# Mutating a nanobody against a bacterial polysaccharide biosynthesis protein

Target sequence, possibly a single domain of the protein: MLQGSTILVTGGTGSFGNTFVPMTLEKYNPKKIIIFSPDEMKQWEMAKKFKDDKRVRFFIGDVRDKERLYRALDGVDYVVHAAATKIVPTAEYNPFECIKTNINGAMNLIDACIDKKVKGVVALSTDK

Starting nanobody (VHH): QVQLQESGGGLVQAGGSLRLSCTTSGFTSSIFLVSWFRQAPGEEREFVGAITRRGGPTDYADSVKGRFTISRDNAKNTFYLQMNSLKTEDTAVYYCAAKDPDRYWSLYPDFMDYWGQGTQVTVSS

Co-folded model of the target and the binder:
């Protein structure tokens, strides 16, 4: 049950997070939603949209940084894992960094969630 | 031992310019967010503008847009408030405030972790 809970969203400044956060605030009235992501400018732009909502918090971090996850997850009930590096074929795209983010991030998140006794974790699934 | 120190305040004629500085020290990592606030006598503290660690202009109060600019010098750990076309209404004590990158944040003023002592700006007609 999400009402009154503390929810952390990895990759929360992306397209999923920008849809999920306002919908969840309206539908479930959580105690707190924490947007965990590495991009300061994207967090700033999102923070302006929610500046009057005391339930919304931001935390600068990258899922590849396990110690940041431990710090961010204190008191968190549920995690929605939406952090992924874009898979876009461009000349500047680095596929090895994408793989590291997806794999290492998920491993770090699992370890931190177990250790911080998070009640539930939902990860974005691949298309089938 | 995190410290913020404002400087550069003083008396200036209306239409003039002044640059405030906020020197930061005691952080083990880069400051994430620096905001400028001001407080006129008998008024509540008012948001002026903010800049992130990565340096892009972010937001300014409507009363100062186009006249005030926030910038930073990473080498000196210093943030600046450039105030142009000053008006008598800009007379106030100006404060810088900072947000610790190791804590949750939002744009509410109550979430600033550190405050400077303030510097007086007086704009005469």
């Amino acid at each position: 049950m999400l009402q009154g809970s503390t929810i952390l969203v990895t990759g929360g400044t992306g397209s999923f997070g920008n849809t999920f956060v306002p919908m969840t605030l309206e539908k479930y009235n959580p105690k707190k939603i924490i947007i965990f992501s590495p991009d300061e400018m994207k967090q700033w732009e999102m923070a302006k949209k929610f500046k009057d909502d005391k339930r919304v918090r931001f935390f600068i971090g990258d899922v590849r940084d396990k110690e940041r996850l431990y710090r961010a997850l204190d008191g968190v009930d549920y995690v929605v894992h939406a952090a992924a590096t874009k898979i876009v074929p461009t000349a500047e795209y680095n596929p090895f960094e994408c793989i590291k983010t997806n794999i290492n991030g998920a491993m770090n998140l699992i370890d931190a969630c177990i250790d911080k006794k998070v009640k539930g974790v939902v990860a974005l699934s691949t298309d089938k | 031992q995190v410290q913020l120190q404002e400087s550069g305040g003083g008396l200036v004629q209306a239409g003039g310019s002044l640059r405030l500085s906020c020197t930061t020290s005691g952080f083990t990592s880069s400051i994430f967010l620096v905001s400028w606030f001001r407080q006129a006598p008998g008024e509540e503290r008012e948001f002026v503008g903010a800049i992130t660690r990565r340096g892009g202009p972010t937001d300014y109060a409507d009363s100062v847009k186009g006249r005030f600019t926030i910038s930073r010098d990473n080498a000196k750990n210093t943030f600046y408030l450039q105030m142009n076309s000053l008006k008598t209404e800009d007379t106030a004590v100006y404060y810088c405030a900072a947000k610790d990158p190791d804590r949750y944040w939002s744009l509410y003023p109550d979430f600033m972790d550190y405050w400077g002592q303030g510097t007086q700006v007086t704009v005469s007609s």

The site on this polysaccharide biosynthesis protein included a helix carrying E40, W44 and A47, a charged loop from K51 to K54, a strand from V56 to I60, and a helical stretch carrying R68 and A72. The binder's CDR1 and CDR2 sat mainly against the W44 helix, while CDR3 reached across the whole site.

All structures and binding outcomes here are computed predictions, and none came from an assay. Numbering runs sequentially along each chain, not by an antibody scheme. Each variant was built on and compared with the baseline, meaning the best design up to that point.

## The charged loop and the W44 helix

The first variant was Y108→F in CDR3. The binder's tyrosine lay against target residues K51 through K54 and hydrogen-bonded to the backbone of K51, D52 and D53. The mutation was predicted to be tolerated, with no gain, so the baseline stayed. Phenylalanine kept the packing without the hydrogen bonds, and binder D110 picked up a salt bridge to target K54. The hydroxyl may have contributed little, or the new bridge may have compensated.

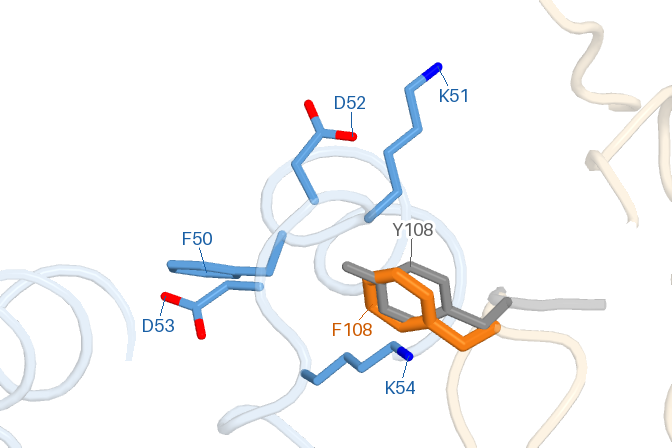
Y108→F beside target F50 through K54, with the old side chain gray, the new one orange and target residues blue. Dashes in these pictures mark polar contacts in a single prediction; the text goes by what most predictions agree on, which may be fewer bonds.

R54→I replaced a CDR2 arginine that rested on target E40 and formed a salt bridge with it. The variant ranked about level and was not kept. Isoleucine touched target M41 instead, and binder D102 gained a backbone hydrogen bond to target R71. These contacts may have offset the lost ion pair.

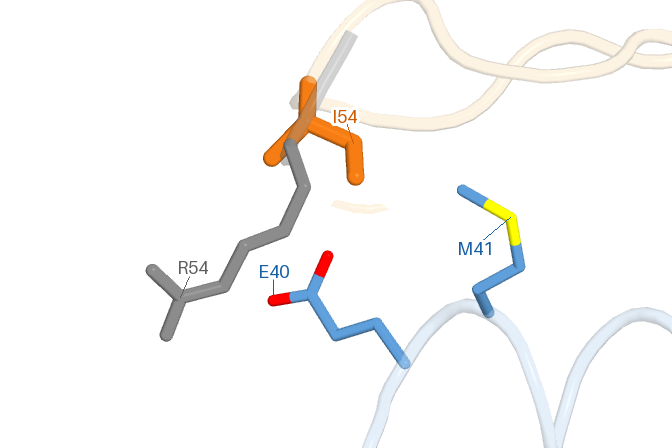
R54→I near target E40 and M41.

T52→M + W105→H changed two binder residues that touched target W44. W105, in CDR3, also lay against Q43, A47 and F58, hydrogen-bonded to Q43, and made a backbone-to-backbone hydrogen bond with F58. The pair was a large predicted loss and was dropped. The model could no longer place the nanobody reliably. Histidine probably covered too little of the indole's footprint, although the methionine could share the blame.

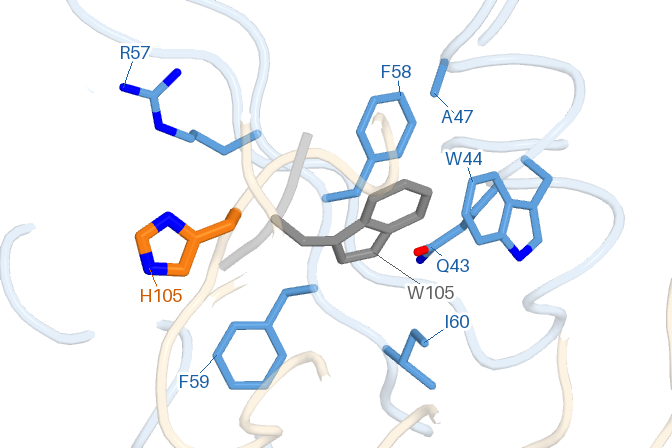
W105→H among target Q43, W44, A47 and F58.

Y108→N took away the binder's aromatic ring at the target's K51–K54 loop. Predicted binding was essentially unchanged, and the starting design remained the baseline. Asparagine only grazed K51 and K54, while the bridge from binder D110 to target K54 appeared again. Together with the phenylalanine result, this suggested that Y108 was replaceable despite its extensive contacts.

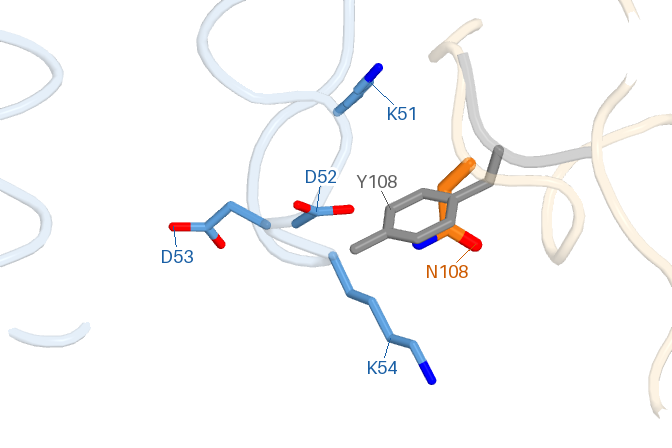
Y108→N at the target's K51, D52, D53 and K54.

## CDR3 between helix and strand

S106→D put a negative charge where the binder's serine had just brushed target V56. This variant ranked worse and was set aside. With no trustworthy structure, the contacts could not explain why. One possibility is that a carboxylate so near the target lost water without finding a good partner.

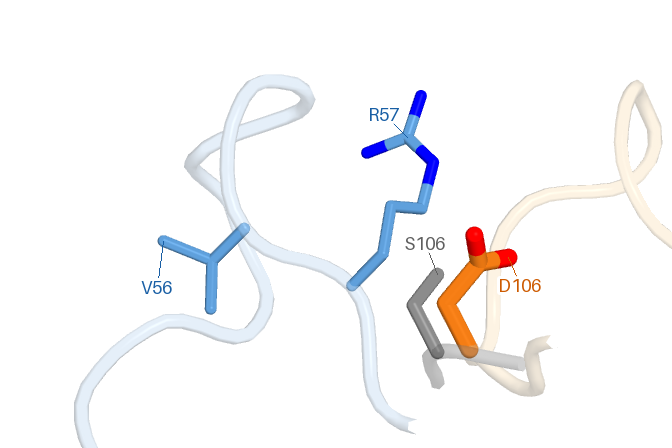
S106→D next to target V56 and R57.

W105→Y + Y108→G altered both the tryptophan spanning target Q43, W44, A47 and F58 and the tyrosine on the charged loop. By the model, the result was less likely to bind, and it was not kept. Its binding geometry was uncertain. A smaller ring at 105 could have weakened packing and glycine could have loosened CDR3, but the pair did not separate these effects.

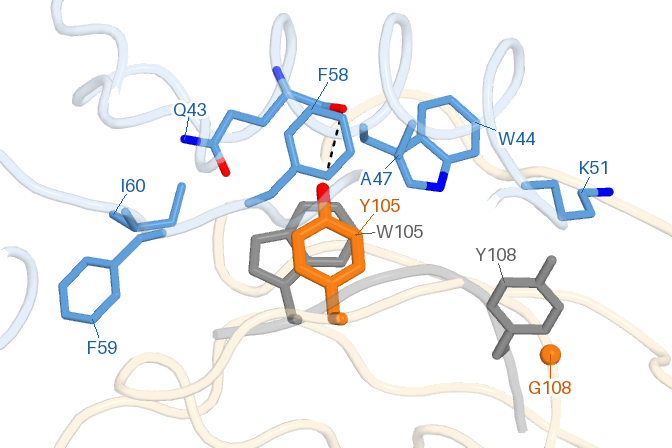
W105→Y + Y108→G with target Q43, W44, A47, K51 and F58.

Binder L107 leaned on target W44, A47, K48 and K51. Its mutation, L107→M, was predicted to be neutral, leaving the baseline in place. Methionine reached the same residues. Elsewhere, binder T52 shifted from target W44 to E40, and binder D102 gained a salt bridge to target R71. The patch apparently accepted either of these similarly sized hydrophobic side chains.

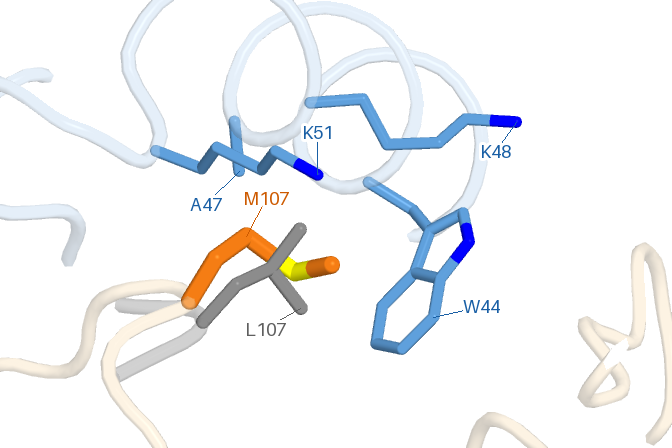
L107→M against target W44, A47, K48 and K51.

F32→Y + W105→Y added a hydroxyl to the CDR1 ring that touched target E40 and I60, and swapped the indole between the target's helix and F58 for a phenol. The combination was expected to hurt and was discarded. No dependable arrangement of the complex emerged. Lost packing at 105 was plausible, but so was an awkwardly buried hydroxyl at 32.

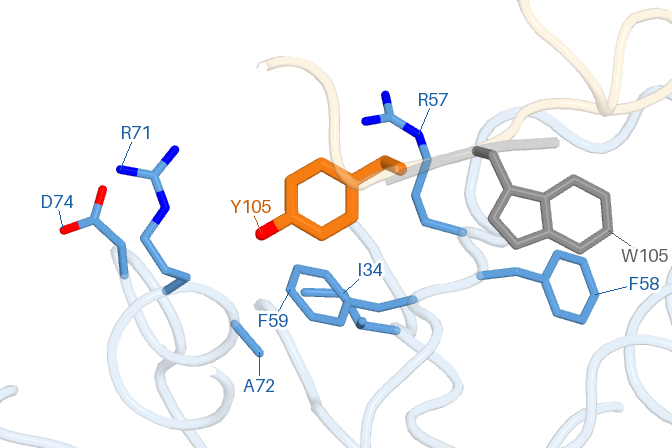
W105→Y, shown with target I34, R57, F58, F59 and A72.

## Around the target's R57

S106→M + F111→I enlarged the binder's serine at the edge of target V56 and replaced the phenylalanine resting on target R57. This was predicted to be damaging, so neither mutation was retained. The nanobody's placement was too uncertain to read contacts from. Both variants with a larger residue at 106 had now ranked worse, which could reflect limited room, although isoleucine may have contributed here.

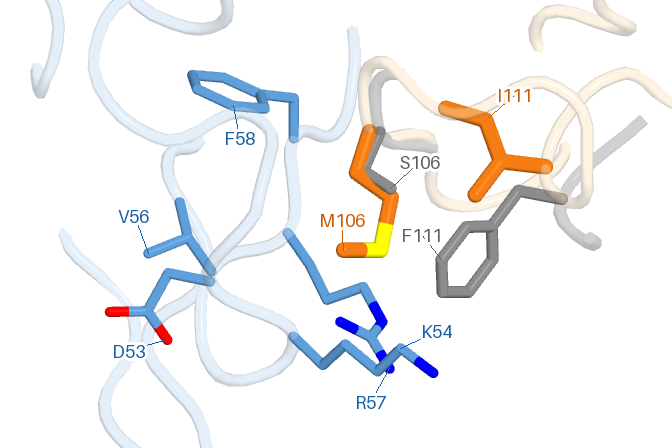
S106→M + F111→I near target K54, V56, R57 and F58.

Y104→R changed a CDR3 tyrosine that nestled against target I34, R57, F59 and A72 and hydrogen-bonded to the A72 backbone. A predicted loss followed, and the tyrosine stayed. The model did not settle on a binding mode. Arginine was probably a poor match for a largely hydrophobic patch that already had the positive charge of R57 alongside it.

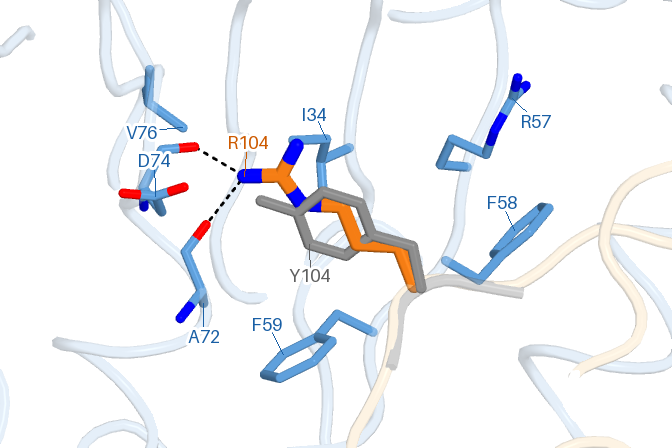
Y104→R among target I34, R57, F59 and A72.

P101→S + F111→D changed positions on either side of CDR3. The binder's proline made a backbone hydrogen bond to target R68, and the phenylalanine lay on target R57. The variant ranked better, and both mutations entered the baseline. Serine preserved the bond to R68, while aspartate stayed against R57 and added a salt bridge to it. That charge pairing was the most visible explanation, but neither mutation was tested alone, and removing proline might also have relaxed the loop.

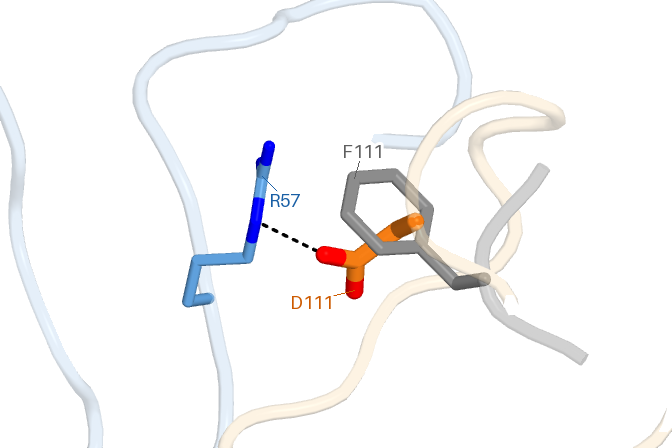
F111→D beside target R57.

## The helix face from E40 to A47

On the new baseline, W105→Y was made alone, at the binder position that contacted target Q43, W44, A47 and F58. It ranked far worse and was rejected. The model gave no reliable complex, but this time the loss belonged to a single mutation. Tyrosine is also aromatic and can donate a hydrogen bond, so the site likely depended on the indole's particular size and geometry.

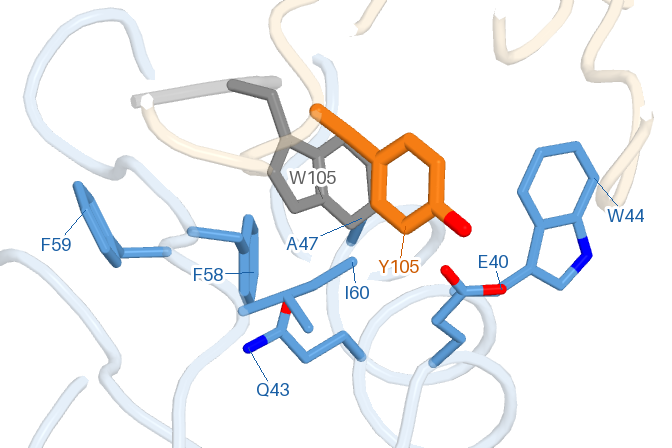
W105→Y with target E40, Q43, W44, A47 and F58.

L33→F replaced a CDR1 leucine that touched target W44. The mutation was expected to help and was carried forward. Phenylalanine had the same partner, so no new contact accounted for the gain. Its broader, flatter side chain probably fitted the target's indole better.

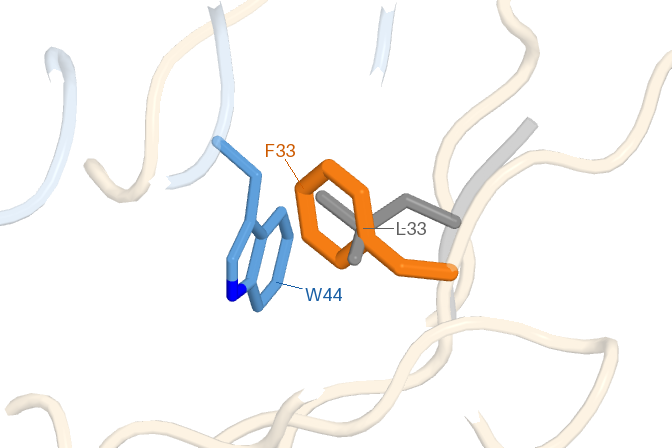
L33→F against target W44.

With F33 now in the binder, W105→Y was tried again, removing the tryptophan that lay across the target's helix and strand. The predicted loss was large, and the baseline kept W105. Once more the nanobody could not be positioned with confidence. The added aromatic ring on target W44 evidently did not make up for what the tryptophan supplied.

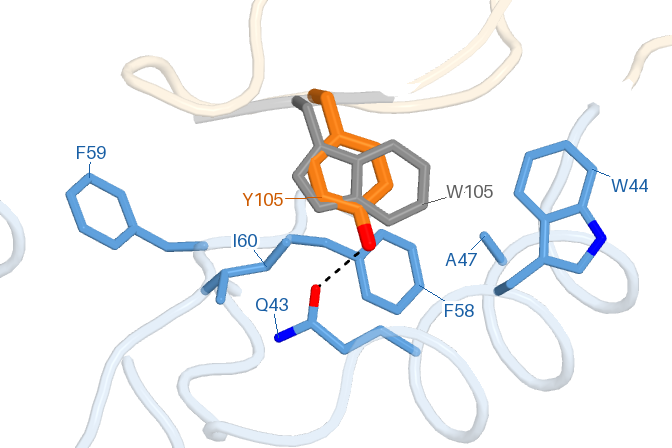
W105→Y among target Q43, W44, A47 and F58.

P57→Y changed a CDR2 proline that sat against target M41 and W44. By the model, this variant was far more likely to bind, and it became the baseline. Tyrosine kept those partners and extended to target E40. Binder T52 also gained packing and a hydrogen bond with E40, and binder G55 added a backbone hydrogen bond to it. The benefit probably came both from the ring covering more of the helix and from CDR2 settling around the glutamate once the proline was gone.

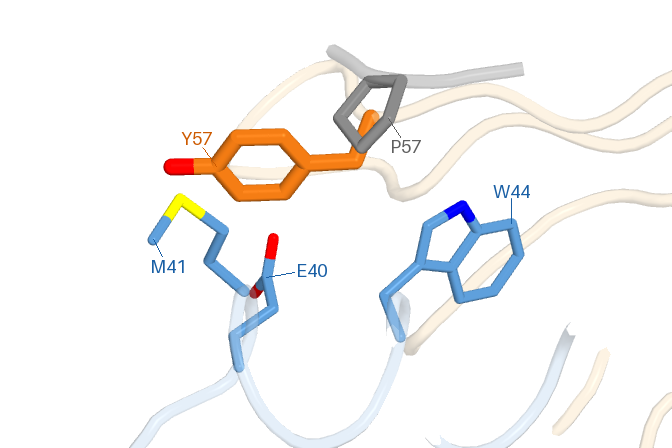
P57→Y alongside target E40, M41 and W44.

## The interface as a whole

The best design carried L33→F + P57→Y + P101→S + F111→D. It ranked far better than the starting nanobody, and its interface was predicted with confidence.

Final sequence: QVQLQESGGGLVQAGGSLRLSCTTSGFTSSIFFVSWFRQAPGEEREFVGAITRRGGYTDYADSVKGRFTISRDNAKNTFYLQMNSLKTEDTAVYYCAAKDSDRYWSLYPDDMDYWGQGTQVTVSS

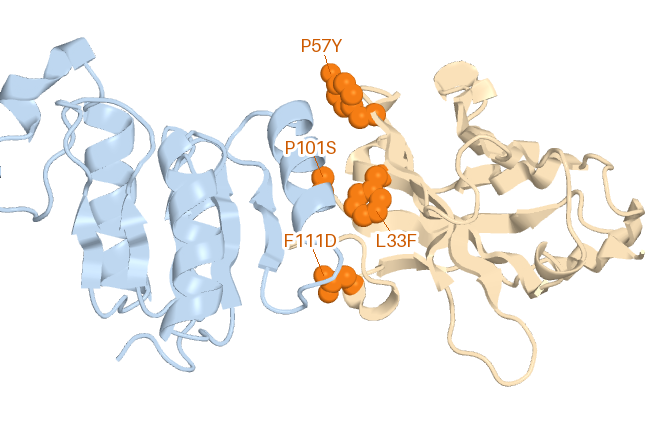
The final complex, with the target pale blue, the binder pale orange and side chains that differ from the start as orange spheres.

The predictions favored a binder anchored by aromatic residues in CDR3. The clearest requirement was tryptophan at 105, spanning the target's W44 helix and F58. Beside it, tyrosine at 104 suited the patch formed by target I34, F59 and A72, although arginine was the only alternative tried.

On the helix, the predictions favored more aromatic surface around target W44, from binder F33 and especially Y57, with CDR2 hydrogen-bonding to target E40. At the target's arginines, the preferred design offered acidic partners: binder D102 for R68 and D111 for R57, the latter introduced together with S101.

Binder positions 54, 107 and 108 tolerated the substitutions tried, without predicted benefit. The changes to avoid, by the model, were a smaller ring at 105, arginine at 104, and aspartate or possibly other larger side chains at 106.